# Minibinder mutations against a Bacillales SDR family oxidoreductase

The target is an SDR family NAD(P)-dependent oxidoreductase from Bacillales.

Target sequence: VNIASVAGLVAGKGGAAYTATKHGVIGYTKHLSSEYARYGIKINAICPGTIETPLVKDVLAGIPKDLVPTRTFGQVEQVADLAVFLASDEAKFISGAAVPIDGGFTIQ

Starting binder: MSPLEELRERVIEEIEKGPSMIIVVRSPDGVVKPISADPDAPLESIIEYLARGVPDFVEELASQ

In silico complex, binder last:
Amino acid sequence: VNIASVAGLVAGKGGAAYTATKHGVIGYTKHLSSEYARYGIKINAICPGTIETPLVKDVLAGIPKDLVPTRTFGQVEQVADLAVFLASDEAKFISGAAVPIDGGFTIQ
Amino acid sequence: MSPLEELRERVIEEIEKGPSMIIVVRSPDGVVKPISADPDAPLESIIEYLARGVPDFVEELASQ
Repeated sequence: VNIASVAGLVAGKGGAAYTATKHGVIGYTKHLSSEYARYGIKINAICPGTIETPLVKDVLAGIPKDLVPTRTFGQVEQVADLAVFLASDEAKFISGAAVPIDGGFTIQ
Repeated sequence: MSPLEELRERVIEEIEKGPSMIIVVRSPDGVVKPISADPDAPLESIIEYLARGVPDFVEELASQ
């Protein structure tokens, strides 16, 4: 699969609509967390960076890893393990967070 | 399979479908739900989806 639009989104080259959507999801997560906290409901968001999956594997071969501070792409298991942690009792006091898991891409 | 193991598998499946932001919802009783958001979808559609998903989940919990 050689989908230029997927490569752009994966490499962080999305336009204004992508950026607005990302911030909208983050903002809405924080709002919902505040609204439902009194019921003991916890809501957090995960913001993955470039993740190596079978769908995009060939596209990623053409993308420079030096765009990511750790010089590596993420794995689906890393995202899933973060989700499990955020849902666990160990993360009870984490609510309304938006957690990037992107090898440091967004700190640049 | 435990709820957290089910959550783990659901998140893997969603990420493998394409780039997604994952919203993790947990009840005080430990029932968990992932909600995936496709950043390539129109913002209005994502907001509407989220506005239904969390209240629906809360209503499910209340019906117990």

All structures and effects on binding described here are computed, not measured.

## I15W/V58S

In the starting binder, the first parent, I15 rests against target I51, V76 and V79, and V58 against target Y36 and I41. The mutant is predicted to be very damaging. W15 adds target P48 and T53, while S58 trades its packing for a hydrogen bond to target Y36. Crowding at 15 or lost hydrophobic contact at 58 could be responsible.

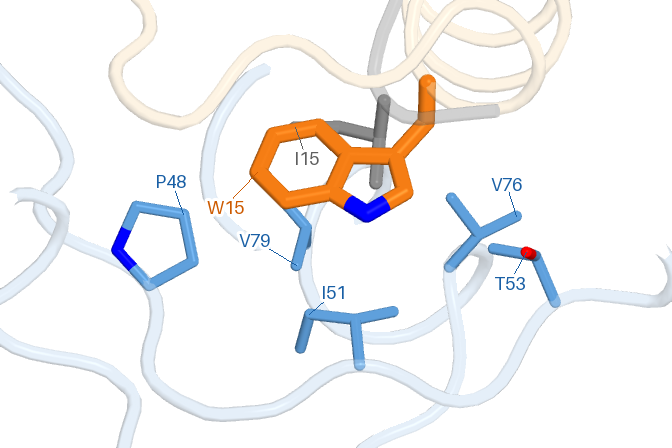
I15W beside target P48, I51, T53, V76 and V79, with the old side chain gray, the new one orange and target residues blue. These views use one predicted model apiece and draw its polar contacts as dashes; a bond that most other predictions lack is treated as absent in the text.

## E16Q/I22A

Binder E16 grazes target T53, L55 and V76; I22 lies against target I46 and pairs with its backbone. These mutations are predicted to be highly harmful. Q16 stays peripheral, and A22 keeps only the backbone bond, making the shortened side chain the likelier cause.

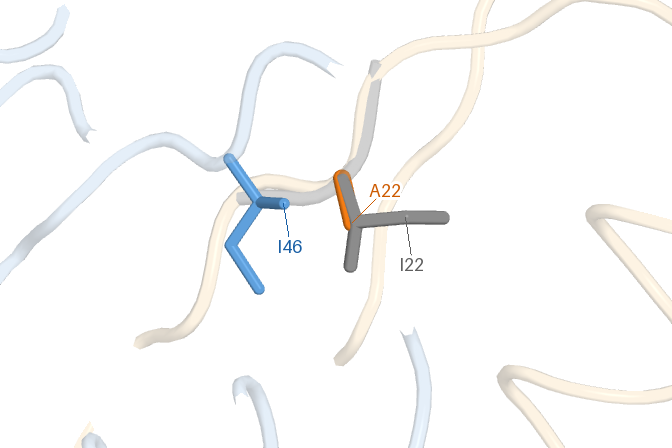
I22A beside target I46.

## G18T/I22M

Binder loop residue G18 skims target L55, and I22 again starts against target I46. The prediction is that this pair is harmful. T18 brushes target V1, and M22 retains only the backbone bond. The strand may prefer a β-branched residue, though losing a flexible glycine could also matter.

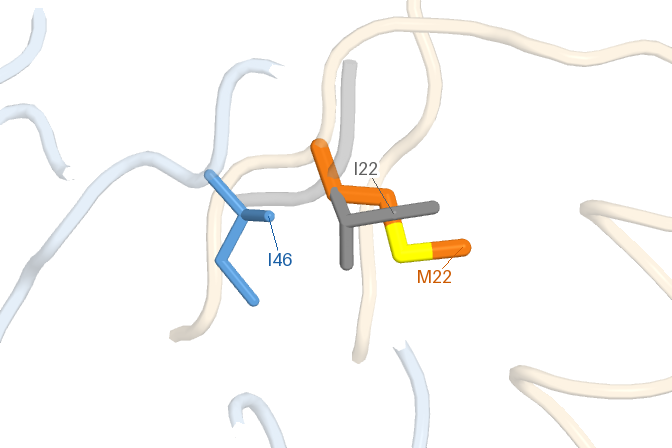
I22M beside target I46.

## R8Y/V11R

On the binder's first helix, R8 forms a salt bridge with target D81 and touches A80 and V84, while V11 meets target V79, A80 and A83. The mutant is predicted to be severely damaging. No reliable bound structure emerges. Plausibly, losing the salt bridge and pushing a charge into a nonpolar patch both hurt.

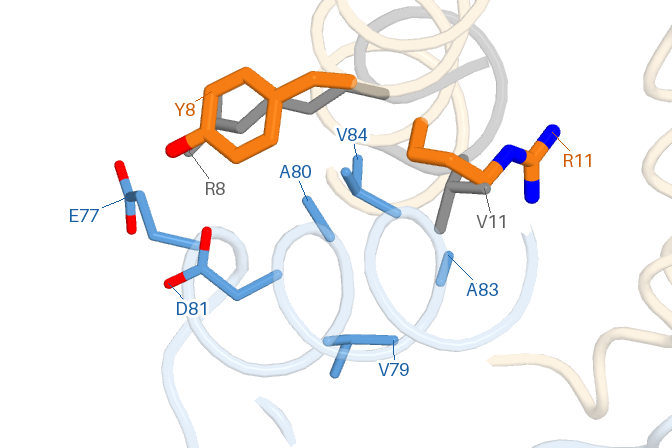
R8Y/V11R at the site of target V79, A80, D81, A83 and V84.

## V25I/L50K

Binder V25 contacts target I43, and L50 covers target V25 and Y28. The mutations are predicted to be tolerated, with little change, and the parent stays. I25 preserves its contact, whereas K50 only grazes target Y28. New packing elsewhere, including binder A62 on target Y36, may compensate.

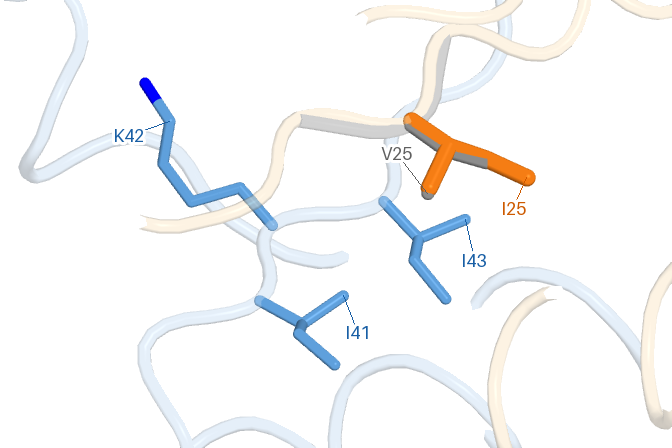
V25I beside target I41, K42 and I43.

## I15Y/R26Y

Binder I15 sits on target I51, V76 and V79. R26 hydrogen-bonds to the backbones of target K42 and A87 and forms a salt bridge with D89. This combination is predicted to be very harmful. Y26 keeps the strand pairing, leans on target K42 and A87, and hydrogen-bonds to D89. Y15 spreads onto target P48 and T53 as tryptophan did, hinting that aromatics are too bulky here.

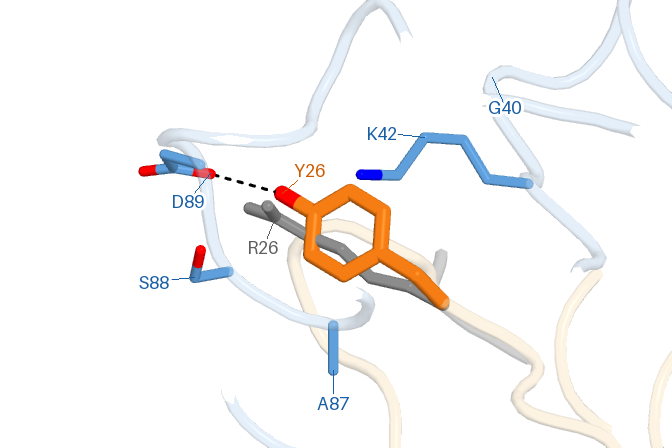
R26Y beside target K42, A87 and D89.

## R26S/A51D

Binder R26 engages target K42, A87 and D89, and A51 touches target Y28. The mutant is predicted to be strongly advantageous and becomes the parent. S26 keeps the backbone pairing and nestles against target A87, without the salt bridge. D51 adds a hydrogen bond to target Y28, and binder E16, P19 and A41 gain contacts. Tyrosine's hydroxyl suits a carboxylate partner, but either mutation could supply the benefit.

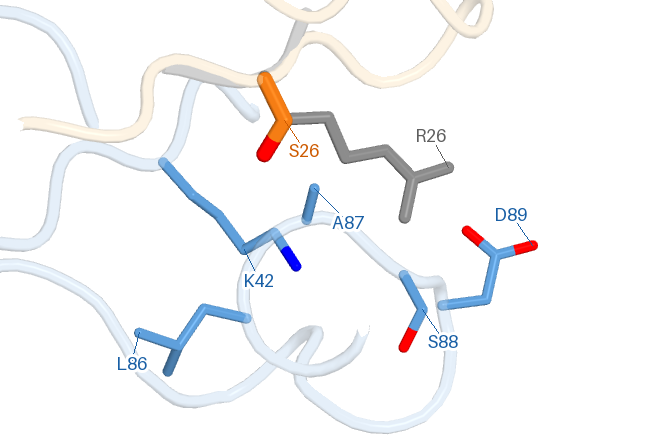
R26S beside target K42, A87 and D89.

## I22K/P28L

In this parent, binder I22 contributes only its backbone bond to target I46, and P28 touches target G40. The pair is predicted to be highly damaging. K22 keeps its bond and L28 adds one to the backbone of target G40, but binder E16, A37 and A41 lose contacts. Isoleucine and proline may help hold the binder's shape.

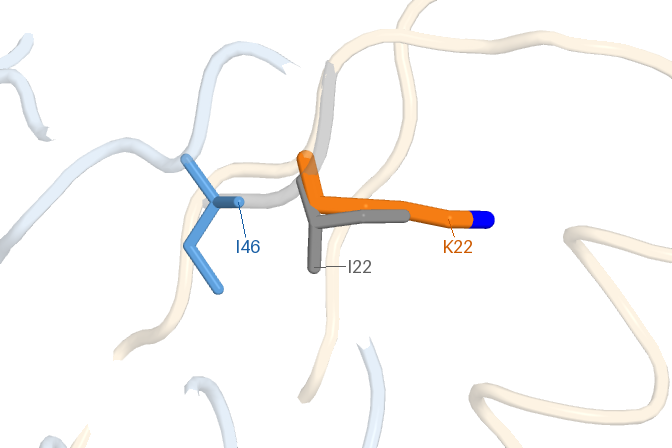
I22K beside target I46.

## L43S/E59M

Binder L43 packs against target T21 and bonds to it through the backbone; E59 hydrogen-bonds to target Y36. Changing both is predicted to be harmful. S43 scarcely reaches target T21, and M59 offers target Y36 only packing. Either loss could explain the result.

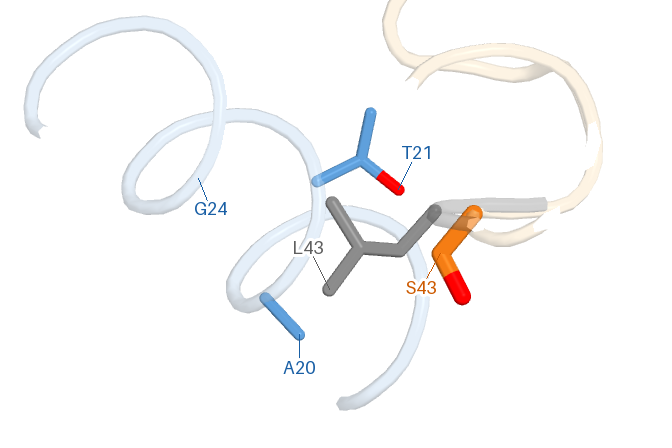
L43S beside target A20, T21 and G24.

## K17E/P39L

Binder K17 lightly touches target L55, and P39 rests on target Y18. This mutant is predicted to be helpful, so it becomes the parent. E17 remains marginal, while L39 reaches target Y18, T21 and K22, and binder D40 gains a hydrogen bond to target S5. Leucine's wider coverage probably helps, despite the loss of two backbone bonds to target T21.

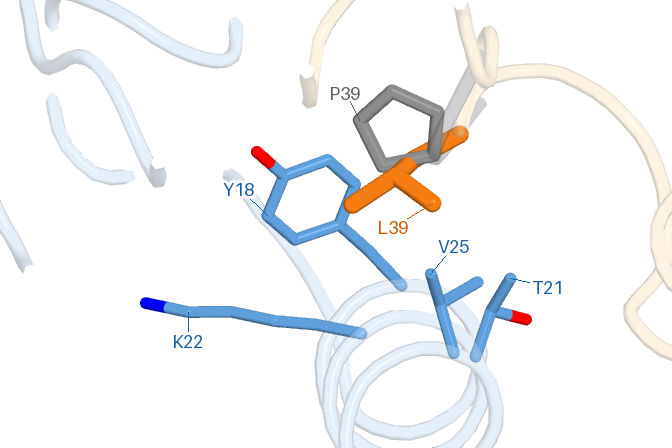
P39L beside target Y18, T21, K22 and V25.

## P28E/I47Q

Binder P28 meets target G40, and I47 lies against target Y28. The result is predicted to be very damaging. E28 adds a backbone bond to target G40, but Q47 has no stable contact, and binder L39, D40 and L43 lose interactions. A polar residue at 47 may loosen the second helix.

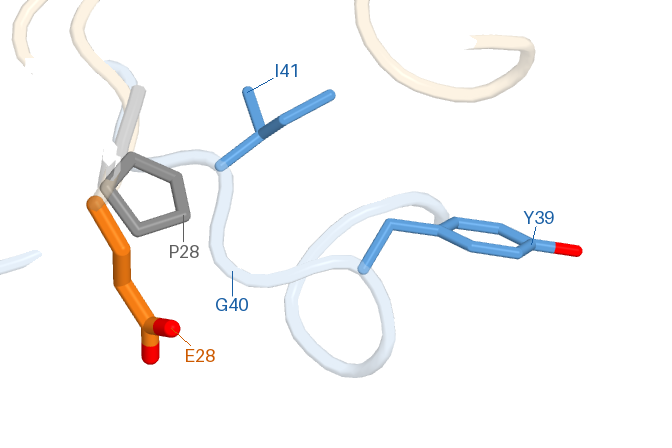
P28E beside target Y39, G40 and I41.

## I47Q/L50I

Binder I47 and L50 both press on target Y28. Replacing them is predicted to be severely harmful. I50 keeps its contact, but Q47 again disengages, and binder D51 stops packing against the ring. The repeated pattern points toward a need for nonpolar bulk at 47, without isolating it.

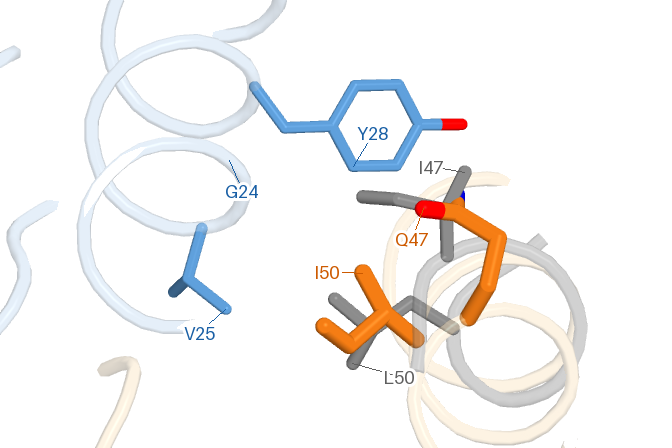
I47Q/L50I beside target G24, V25 and Y28.

## P19A/A37V

Binder P19 has no lasting target contact, and A37 just reaches target V25. The mutant is predicted to be harmless, about level with the parent, which is kept. A19 stays free and V37 settles against target V25, a gain perhaps offset by binder D51 losing its packing on target Y28.

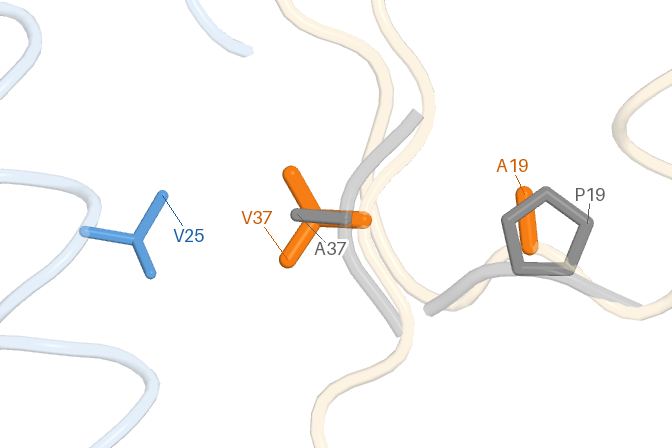
P19A/A37V, with target V25 shown.

## D51A/E59D

Binder D51 and E59 hydrogen-bond to target Y28 and Y36, respectively. These mutations are predicted to be damaging. A51 keeps only packing, and the shorter D59 falls out of steady contact. That supports a role for the tyrosine hydrogen bonds, though it cannot separate them.

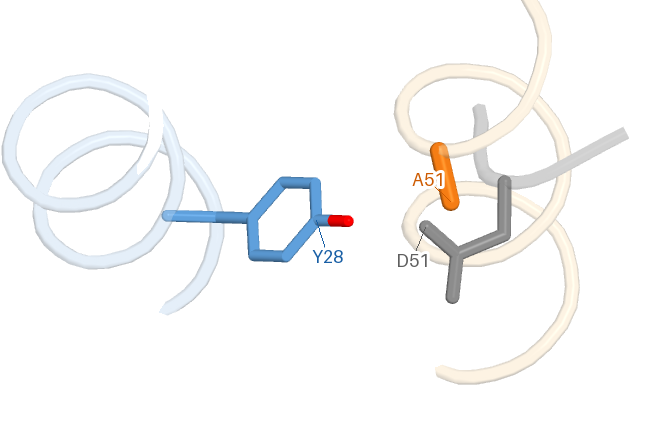
D51A beside target Y28.

## R8M/L50Q

Binder R8 engages target A80, D81 and V84, and L50 contacts target Y28. This pair is predicted to be highly harmful. M8 touches only target V84, binder L4 and V11 lose some packing, and Q50 grazes target Y28. Since lysine at 50 was tolerated in an earlier mutant, losing arginine is the stronger suspect.

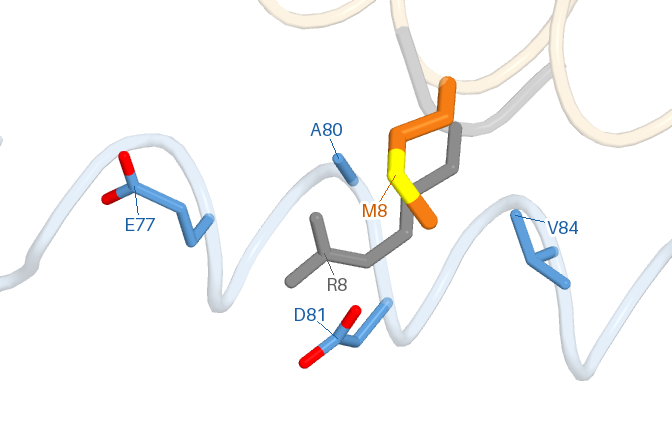
R8M beside target A80, D81 and V84.

## L43F/L50H

Binder L43 fits against target T21 and G24, with L50 on target Y28. The substitutions are predicted to be very damaging. H50 hydrogen-bonds to target Y28, but F43 finds no stable contact and binder I47 leaves the ring. With serine also losing contact at 43, the site may need leucine's intermediate size.

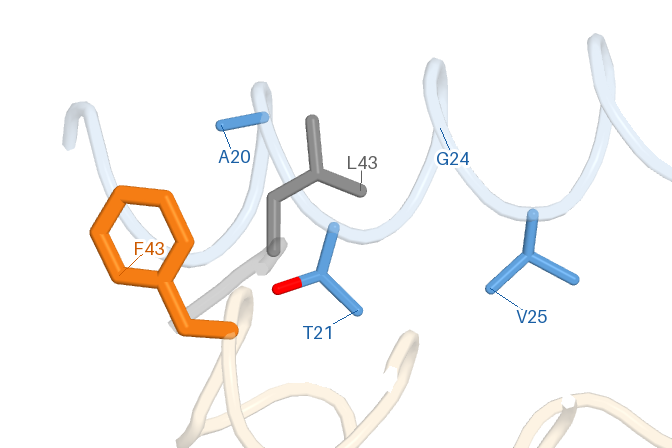
L43F beside target A20, T21, G24 and V25.

## L7A/L61T

Binder L7 touches target A83, and L61 touches target I41. Shortening both is predicted to be severely damaging. Neither replacement maintains contact, and hydrogen bonds from binder D40 and E59 disappear. The leucines probably support packing on both helices.

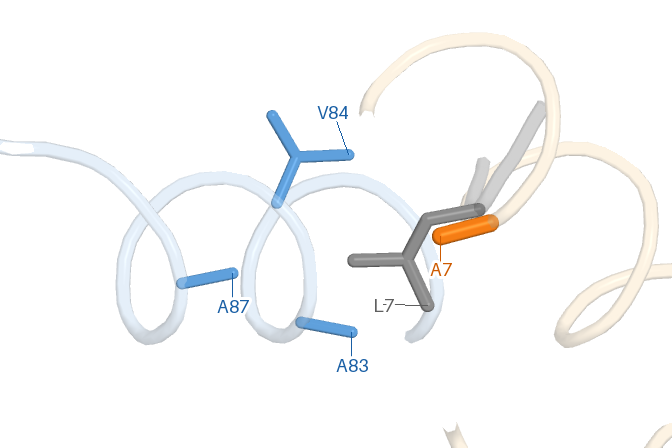
L7A beside target A83, V84 and A87.

## The final design

The best design carries K17E/R26S/P39L/A51D. It is predicted to be strongly advantageous relative to the start, with a confidently modelled interface.

Final binder: MSPLEELRERVIEEIEEGPSMIIVVSSPDGVVKPISADLDAPLESIIEYLDRGVPDFVEELASQ

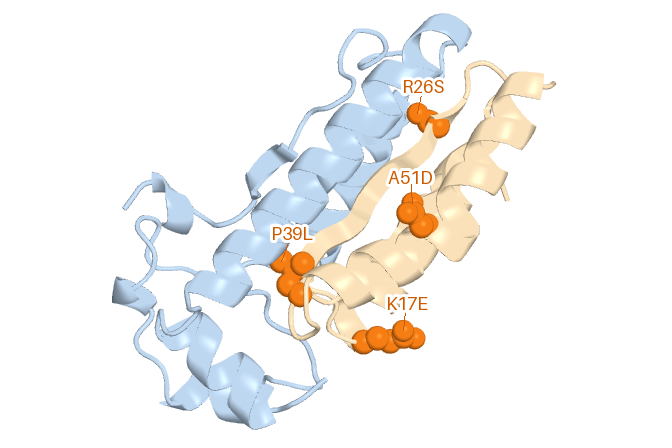
The final complex, with the target pale blue, the binder pale orange and side chains that differ from the start as orange spheres.

## What this target wants

The predictions favor a central binder strand whose residues 22, 24 and 26 pair with the backbones of target I46, N44 and K42, flanked by two helices. Isoleucine is preferred at 22, and serine suits 26 without a salt bridge.

On the first helix, they favor aliphatic residues at binder 4, 7, 11, 12 and 15 against the target surface from V76 to A87, plus R8 opposite target D81. Across the strand, binder L39 covers target Y18, T21 and K22. The second helix does best with L43 on target T21 and G24, I47 on Y28, V58 on Y36 and L61 on I41. Carboxylates at binder 51 and 59 hydrogen-bond to target Y28 and Y36.

Because every mutation was tested in a pair, individual preferences remain inferences. The predictions argue against aromatics at binder 15 or 43, polar residues at 11, 43, 47 or 58, shortening L7 and L61, and replacing R8, I22 or P28. Binder positions 19, 25 and 37 appear to accept modest changes.